A site that mixes acidic side chains with exposed nonpolar groups sets a binder two tasks: covering the oily surface while leaving each charge either a partner or access to water. The site here, on thiamine diphosphokinase from a Bacteroidota bacterium, spreads that mixture across loops, strands and the end of a helix.

Target sequence: MSSHHYVKEGQEPALIIANGEMCSYDLLVSIMEWCPFVVVLDGAYARVVNLQITADVVIGDFDSIEGLPQNLTTQFIHIADQETTDLEKALAFLINKGYSDINIVWATGKRLDHTLNNFAIMGKYPEHKIVIYDDHSKAFVLPKSFSKIYNAGDEISLIPINQADGITTSNLMYKLNNEKLEYGNRSGTSNQVIVTGDVTIRYTSGVLALIESID

Starting minibinder, 92 residues: MSIEELARRMIEAVARGASVEEVIEILAELRDSDDPLLREGYEVAREALESVGDPLRFRELWKALRAVAKEYPDNEFIQVLYDVLRERARRR

A model of the two together, with the target as the first chain:
Amino acid sequence: MSSHHYVKEGQEPALIIANGEMCSYDLLVSIMEWCPFVVVLDGAYARVVNLQITADVVIGDFDSIEGLPQNLTTQFIHIADQETTDLEKALAFLINKGYSDINIVWATGKRLDHTLNNFAIMGKYPEHKIVIYDDHSKAFVLPKSFSKIYNAGDEISLIPINQADGITTSNLMYKLNNEKLEYGNRSGTSNQVIVTGDVTIRYTSGVLALIESID
Amino acid sequence: MSIEELARRMIEAVARGASVEEVIEILAELRDSDDPLLREGYEVAREALESVGDPLRFRELWKALRAVAKEYPDNEFIQVLYDVLRERARRR
Repeated sequence: MSSHHYVKEGQEPALIIANGEMCSYDLLVSIMEWCPFVVVLDGAYARVVNLQITADVVIGDFDSIEGLPQNLTTQFIHIADQETTDLEKALAFLINKGYSDINIVWATGKRLDHTLNNFAIMGKYPEHKIVIYDDHSKAFVLPKSFSKIYNAGDEISLIPINQADGITTSNLMYKLNNEKLEYGNRSGTSNQVIVTGDVTIRYTSGVLALIESID
Repeated sequence: MSIEELARRMIEAVARGASVEEVIEILAELRDSDDPLLREGYEVAREALESVGDPLRFRELWKALRAVAKEYPDNEFIQVLYDVLRERARRR
């Protein structure tokens, strides 16, 4: 009994295909290969159908998908709440079903207000692994203590949402030693890894996002 | 070889582009085991791999292995195999 492993809903990574600008097909396929559960926002559904990708769930108010084919294996979930965006609805849906590893594509590149809001939403769920990808970047909220191996010269940026305190780093060109970053006041953009090996980042309070440049 | 090591070999072989036949052969010692649960694990894994078919795509393998892990909660090899798959995905 205590040695049994139980398969639960949400143990696999999930993918949200959002309403923004499409990334390259190669990036999409590489992420989707490891995200078996796929949620599509209604504004993206036509493009997903044209790519012959099968969604597990489509979420939205469905104004954008009228007249499009509705696959019998796809669940269509109508949420008419006007207080939250479709991305917020999709995140809440996945979290409520027990998903803790959530990947997001097509969340940048169109309207600036959507891009900024989509980035900030990651800060609502700091205990979940939520990652936004586009062709240029991979963005996620850091735990209070973080370590990862990087190559010398890798570009990373530290972006608070909207403030992070007590930041201490190692193996970064622009070191922080118990310092603060605050959106609009002090930027952590365009830092660089000094030597191939562990980069460590710790902070004491607030929300700190890491953006890895992948172009 | 332990069931964890065997599961890792299977998943690594899929990552390298191994065929269904090649992956099934990795599991041959489960087929020949004296333990009926390990023989069951072999048959369940083989059927899942064959249902996905070549080329073995991780997304489709994920769905198949999740289904059998839910159906066979007491089969240790199947549970370990699904855990190894999840661990590898998290490290990406």

Every structure and every effect on binding described here is a computed prediction, and none has been measured. Each trial makes substitutions in the working design, the best-ranked binder so far.

What does Q79N+D83L do in binder helix 5? It ranks worse. Q79 rests against target H5 and D83 hydrogen-bonds to it, whereas the variant cannot be placed reliably. Shortening one side chain and stripping the other of its polar group may loosen this patch, but their effects cannot be separated.

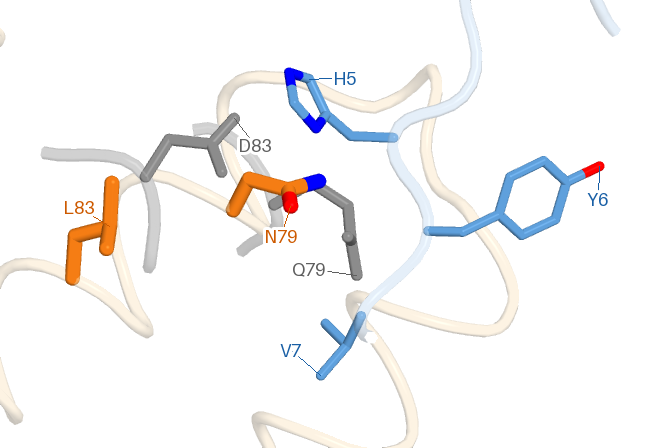
Q79N+D83L is overlaid on the earlier pose, with old side chains gray, new ones orange, and target H5, Y6 and V7 blue. Here and below, any dashes link polar atoms that lie close in one sampled model; a bond that most other predictions lack is treated as absent in the text.

How does K70R+R92G fare? This pair also ranks worse than the start, and its placement is uncertain. K70 in helix 4 originally touches target V7, and the terminal R92 lies against target W34. Arginine preserves the charge at position 70, while glycine leaves no side chain to cover the tryptophan, though either substitution could be responsible.

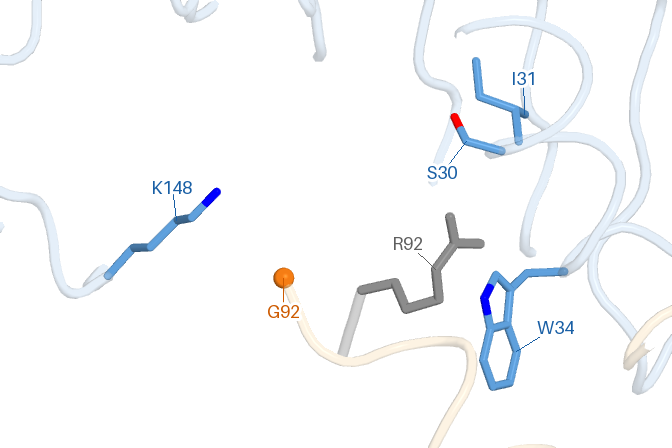
R92G is overlaid on the earlier pose near target S30, I31, W34 and K148.

What follows from Q79M+A89I in helix 5? The variant ranks far better and becomes the working design. M79 keeps the contact with target H5 and adds Y6. Where A89 meets target P13 and W34, I89 also reaches E12 and P36. Both larger nonpolar surfaces plausibly bury more of the site, although neither is tested alone. Binder Y82 gains a hydrogen bond to target Q11, while binder R66 gives up its salt bridge with target E12.

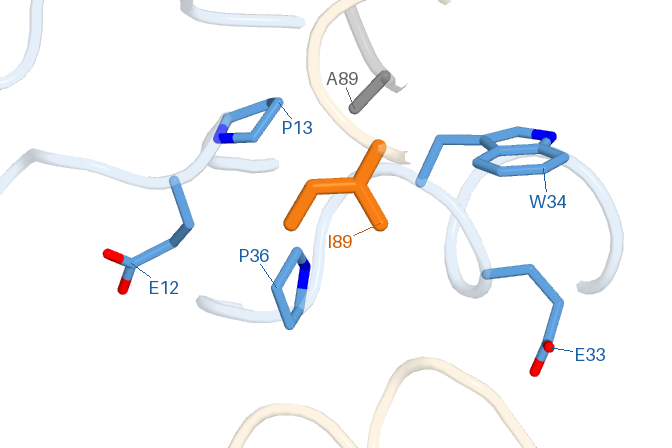
A89I is shown among target E12, P13, E33, W34 and P36.

Where does R59L+W62K+R86L land? It ranks far worse, with no dependable bound arrangement. In the working design, R59 of helix 4 lies against target M32, P36 and V38, hydrogen-bonds to the backbone of P36 and T54, and pairs with D56. Leucine can supply none of those polar links. The same trial replaces the W62 ring over target Q11, E12 and P36, and the R86 side chain against Q11, so the cost may be shared.

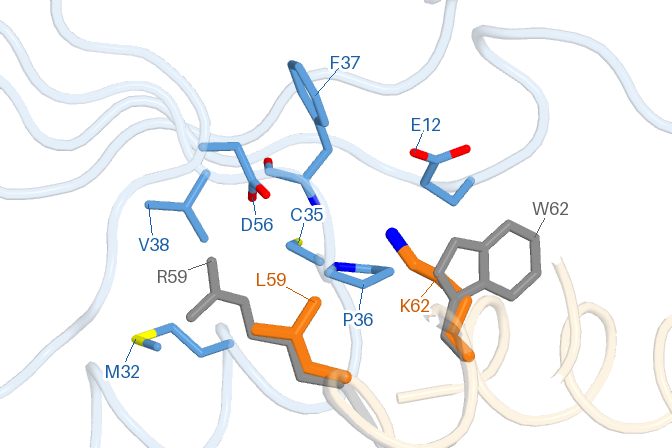
R59L+W62K is superimposed on the earlier pose beside target E12, M32, P36, V38 and D56.

What about W62F on its own? The design ranks worse. Phenylalanine still meets target E12 and P36 but no longer Q11. Binder R57 and F58 lose links to target E33, and binder R88 leaves target W34, although the R66 salt bridge returns. The broader tryptophan ring probably seats helix 4 more favorably.

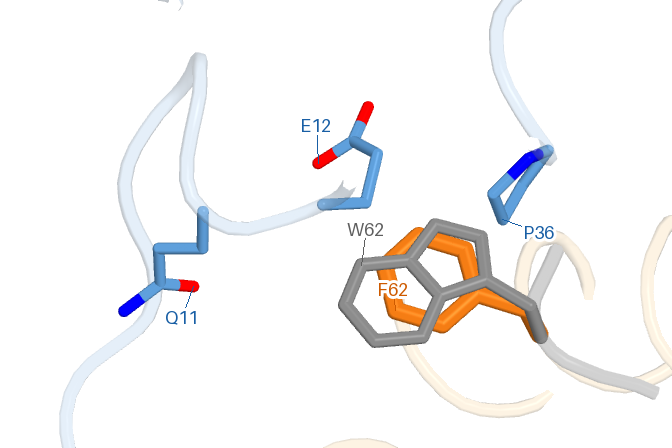
W62F appears with target Q11, E12 and P36.

How does the binder respond to R59Y+A69L+R90H? It ranks far worse, and no trustworthy pose emerges. Tyrosine cannot reproduce the R59 salt bridge with target D56. Meanwhile, A69 in helix 4, which only grazes target V7, becomes bulkier, and R90 in helix 5, which rests on target P13, becomes shorter. Losing the R59 network is a plausible cause, but it is not isolated.

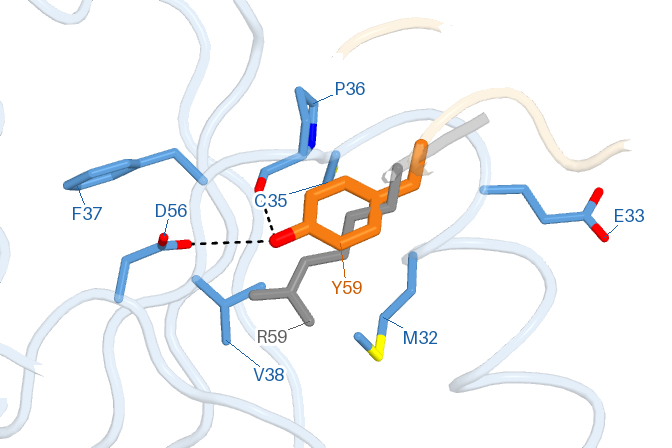
R59Y is shown near target M32, E33, P36, V38 and D56.

Does P55G, in the loop before helix 4, change the ranking? It ranks about the same and is not kept. Neither residue makes lasting contact with the target, and the only loss is the contact of binder I89 with target E12. The loop seems to tolerate a more flexible backbone.

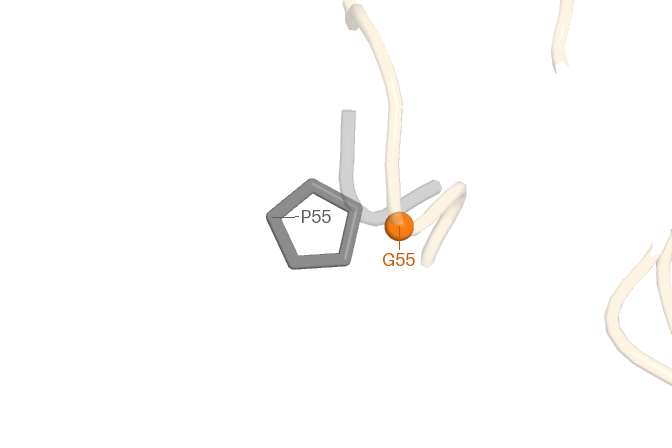
P55G is shown with no target residue near enough to draw.

What comes of R57Y+R66E in helix 4? The result ranks far worse and cannot be positioned with confidence. Beforehand, R57 lies against target E33 and R66 against target V7. Removing two positive charges and adding a negative one probably suits this acidic surface poorly, even though neither arginine forms a salt bridge in the working design.

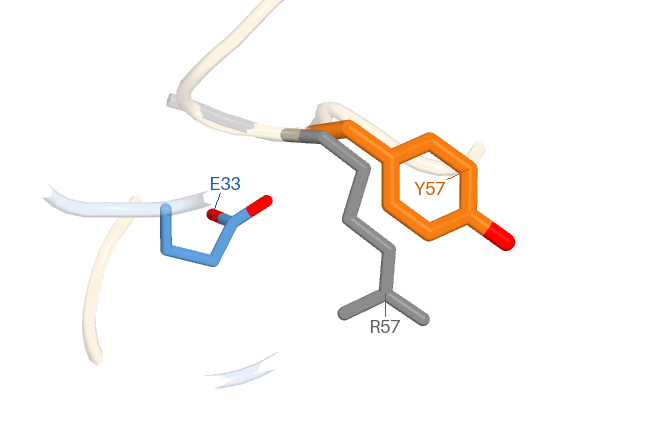
R57Y is overlaid on the earlier pose next to target E33.

And F58H+K63L, in the same helix? This variant ranks far worse, leaving the bound geometry unresolved. F58 covers target E33 and W34, while K63 pairs with target D56 and hydrogen-bonds to the backbone of P36. Histidine is smaller and more polar than phenylalanine, and leucine has no charge, so each may mismatch its surroundings.

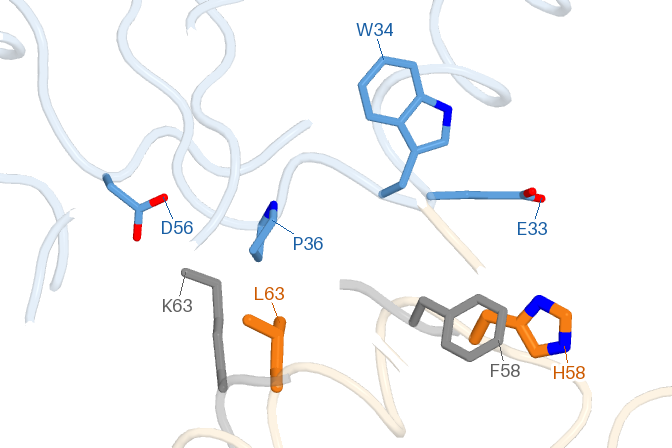
F58H+K63L appears beside target E33, W34, P36 and D56.

What is the effect of L38V+P55G+E60R? It ranks better, and all three substitutions enter the working design. Binder positions 38, in helix 3, and 60, in helix 4, have no persistent target contact before or after, and G55 only brushes target E33. However, binder L56 now settles against target M32 and E33, with a backbone hydrogen bond to the latter, while binder R57 and I89 shed some packing. The benefit looks indirect, perhaps through loop repositioning or a more positive charge. Since P55G alone is neutral, at least one companion appears necessary.

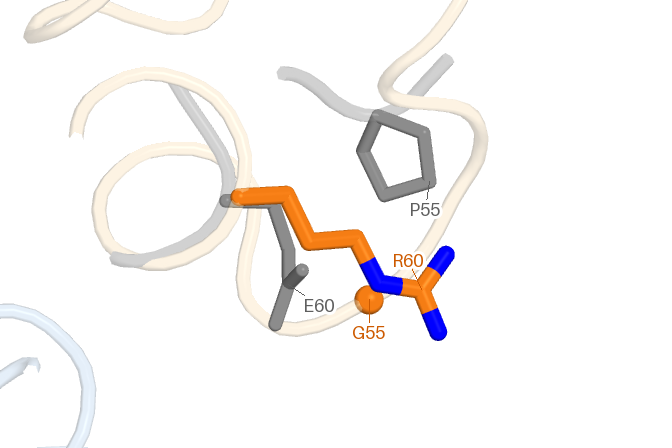
P55G+E60R is shown with the old binder laid onto the new pose and no target residue within drawing range.

How does D83V in helix 5 compare? It ranks better and is carried forward. By this stage D83 has no stable target partner, and valine finds none either. New hydrogen bonds form elsewhere, from the backbone of binder P73 to target S3 and from binder R86 to the backbone of target Y6. Removing an unpaired negative charge may help the target's N-terminal stretch settle against the binder.

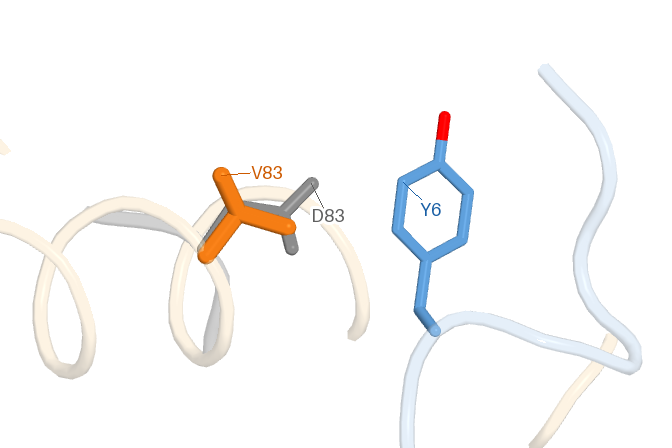
D83V is shown near target Y6.

What happens with V68I+V83D? The pair ranks far worse. Position 68 in helix 4 stays out of steady contact, but the restored D83 touches target M1 and the binder shifts. Backbone hydrogen bonds from binder R57 and F58 to target E33 disappear, as does the one from binder P73 to target S3. Aspartate probably contributes, given the previous trial, and the bulkier isoleucine may add to the disturbance.

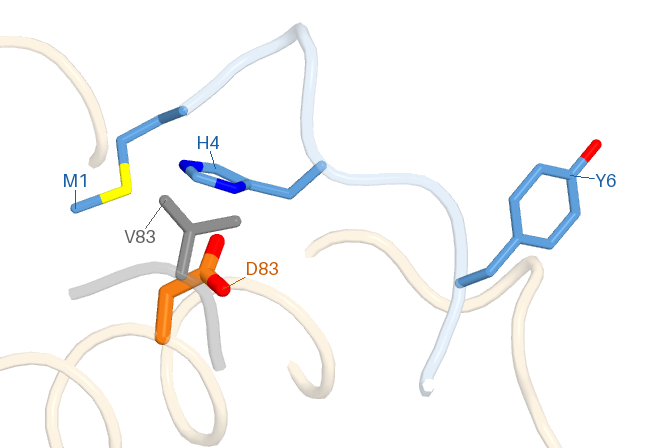
V83D appears with target M1, H4 and Y6.

Where does W62F+Y82F stand? It ranks worse than the working design. F62 retains the contacts with target E12 and P36. In helix 5, F82 stays on target V7 but loses both the packing and the hydrogen bond that tyrosine makes with Q11. The missing hydroxyl may matter, but W62F alone has already ranked worse, so the share of Y82F is unknown.

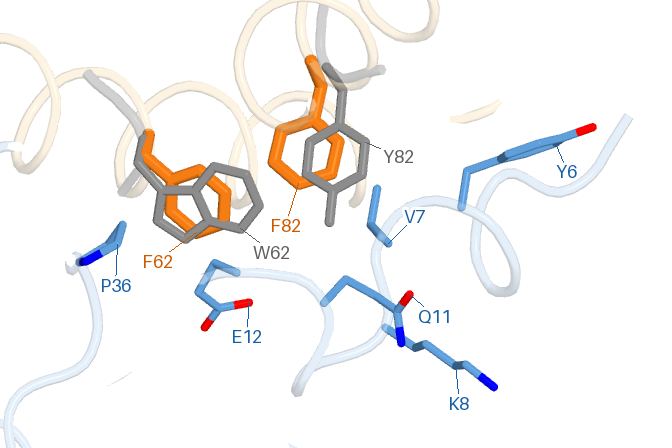
W62F+Y82F is shown among target V7, K8, Q11, E12 and P36.

What does W62F+K70L bring? It too ranks worse. F62 still meets target E12 and P36, and L70 touches target V7 as lysine does, so the direct contacts do not explain the result. Farther off, binder P73 loses its bond to target S3 and binder Y82 its packing against target Q11. The outcome fits a preference for tryptophan without settling the role of K70.

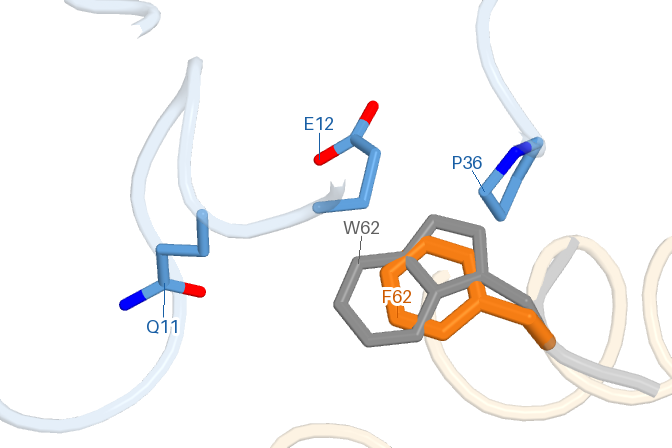
W62F is drawn beside target Q11, E12 and P36.

How does W62F+Y82F+V83D turn out? It ranks far worse. F62 keeps its neighbors, F82 again loses target Q11, and D83 hydrogen-bonds to target H5. Yet the bonds from binder P73 and R86 to target S3 and Y6, which arrived with valine, vanish. Only V83D separates this variant from the milder W62F+Y82F, suggesting that aspartate costs more than its new hydrogen bond returns.

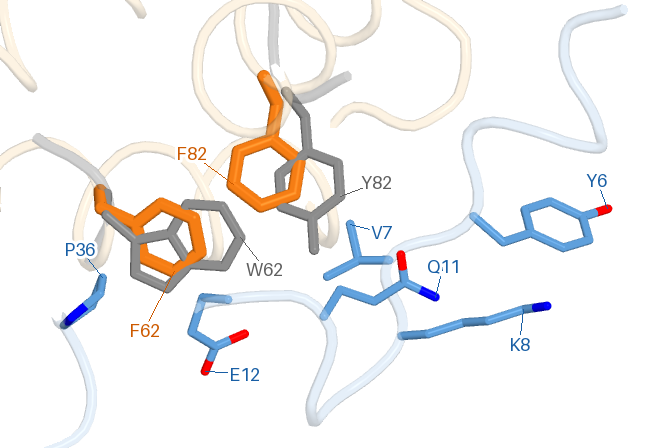
The W62F+Y82F part of this variant is shown with target Y6, V7, Q11, E12 and P36.

The best design overall carries L38V+P55G+E60R+Q79M+D83V+A89I. It ranks far better than the start, and its interface is predicted with confidence.

Final sequence: MSIEELARRMIEAVARGASVEEVIEILAELRDSDDPLVREGYEVAREALESVGDGLRFRRLWKALRAVAKEYPDNEFIMVLYVVLRERIRRR

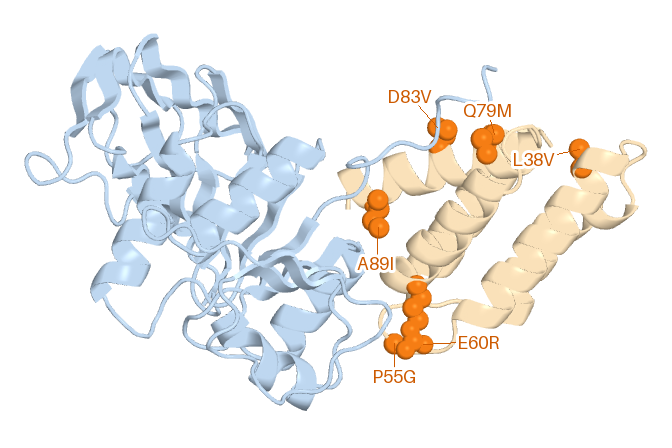
The final complex shows the target in pale blue and the binder in pale orange, with side chains that differ from the start as orange spheres.

For this target, the predictions favor a binder whose helix 4 combines positive and aromatic side chains. R59 and K63 pair with target D56, R66 bonds to the backbone of target K8, and F58 covers target E33 and W34. Over target E12 and P36, position 62 does better with tryptophan than with phenylalanine. At the start of that helix, the binder backbone hydrogen-bonds to target E33, while binder L56 covers target V29 and M32.

On helix 5, the predictions favor nonpolar bulk, with I89 against target P13, W34 and P36 and M79 against target Y6, alongside Y82 bonding to target Q11 and an uncharged valine at 83. The preferences at binder positions 62 and 83 rest on single substitutions, while the others are inferred from grouped substitutions and contacts. The modelled results argue against stripping positive charge from helix 4, shrinking W62 or restoring D83. They also caution against judging by one attractive contact, since the salt bridge from binder R66 to target E12 reappears in several designs that rank worse.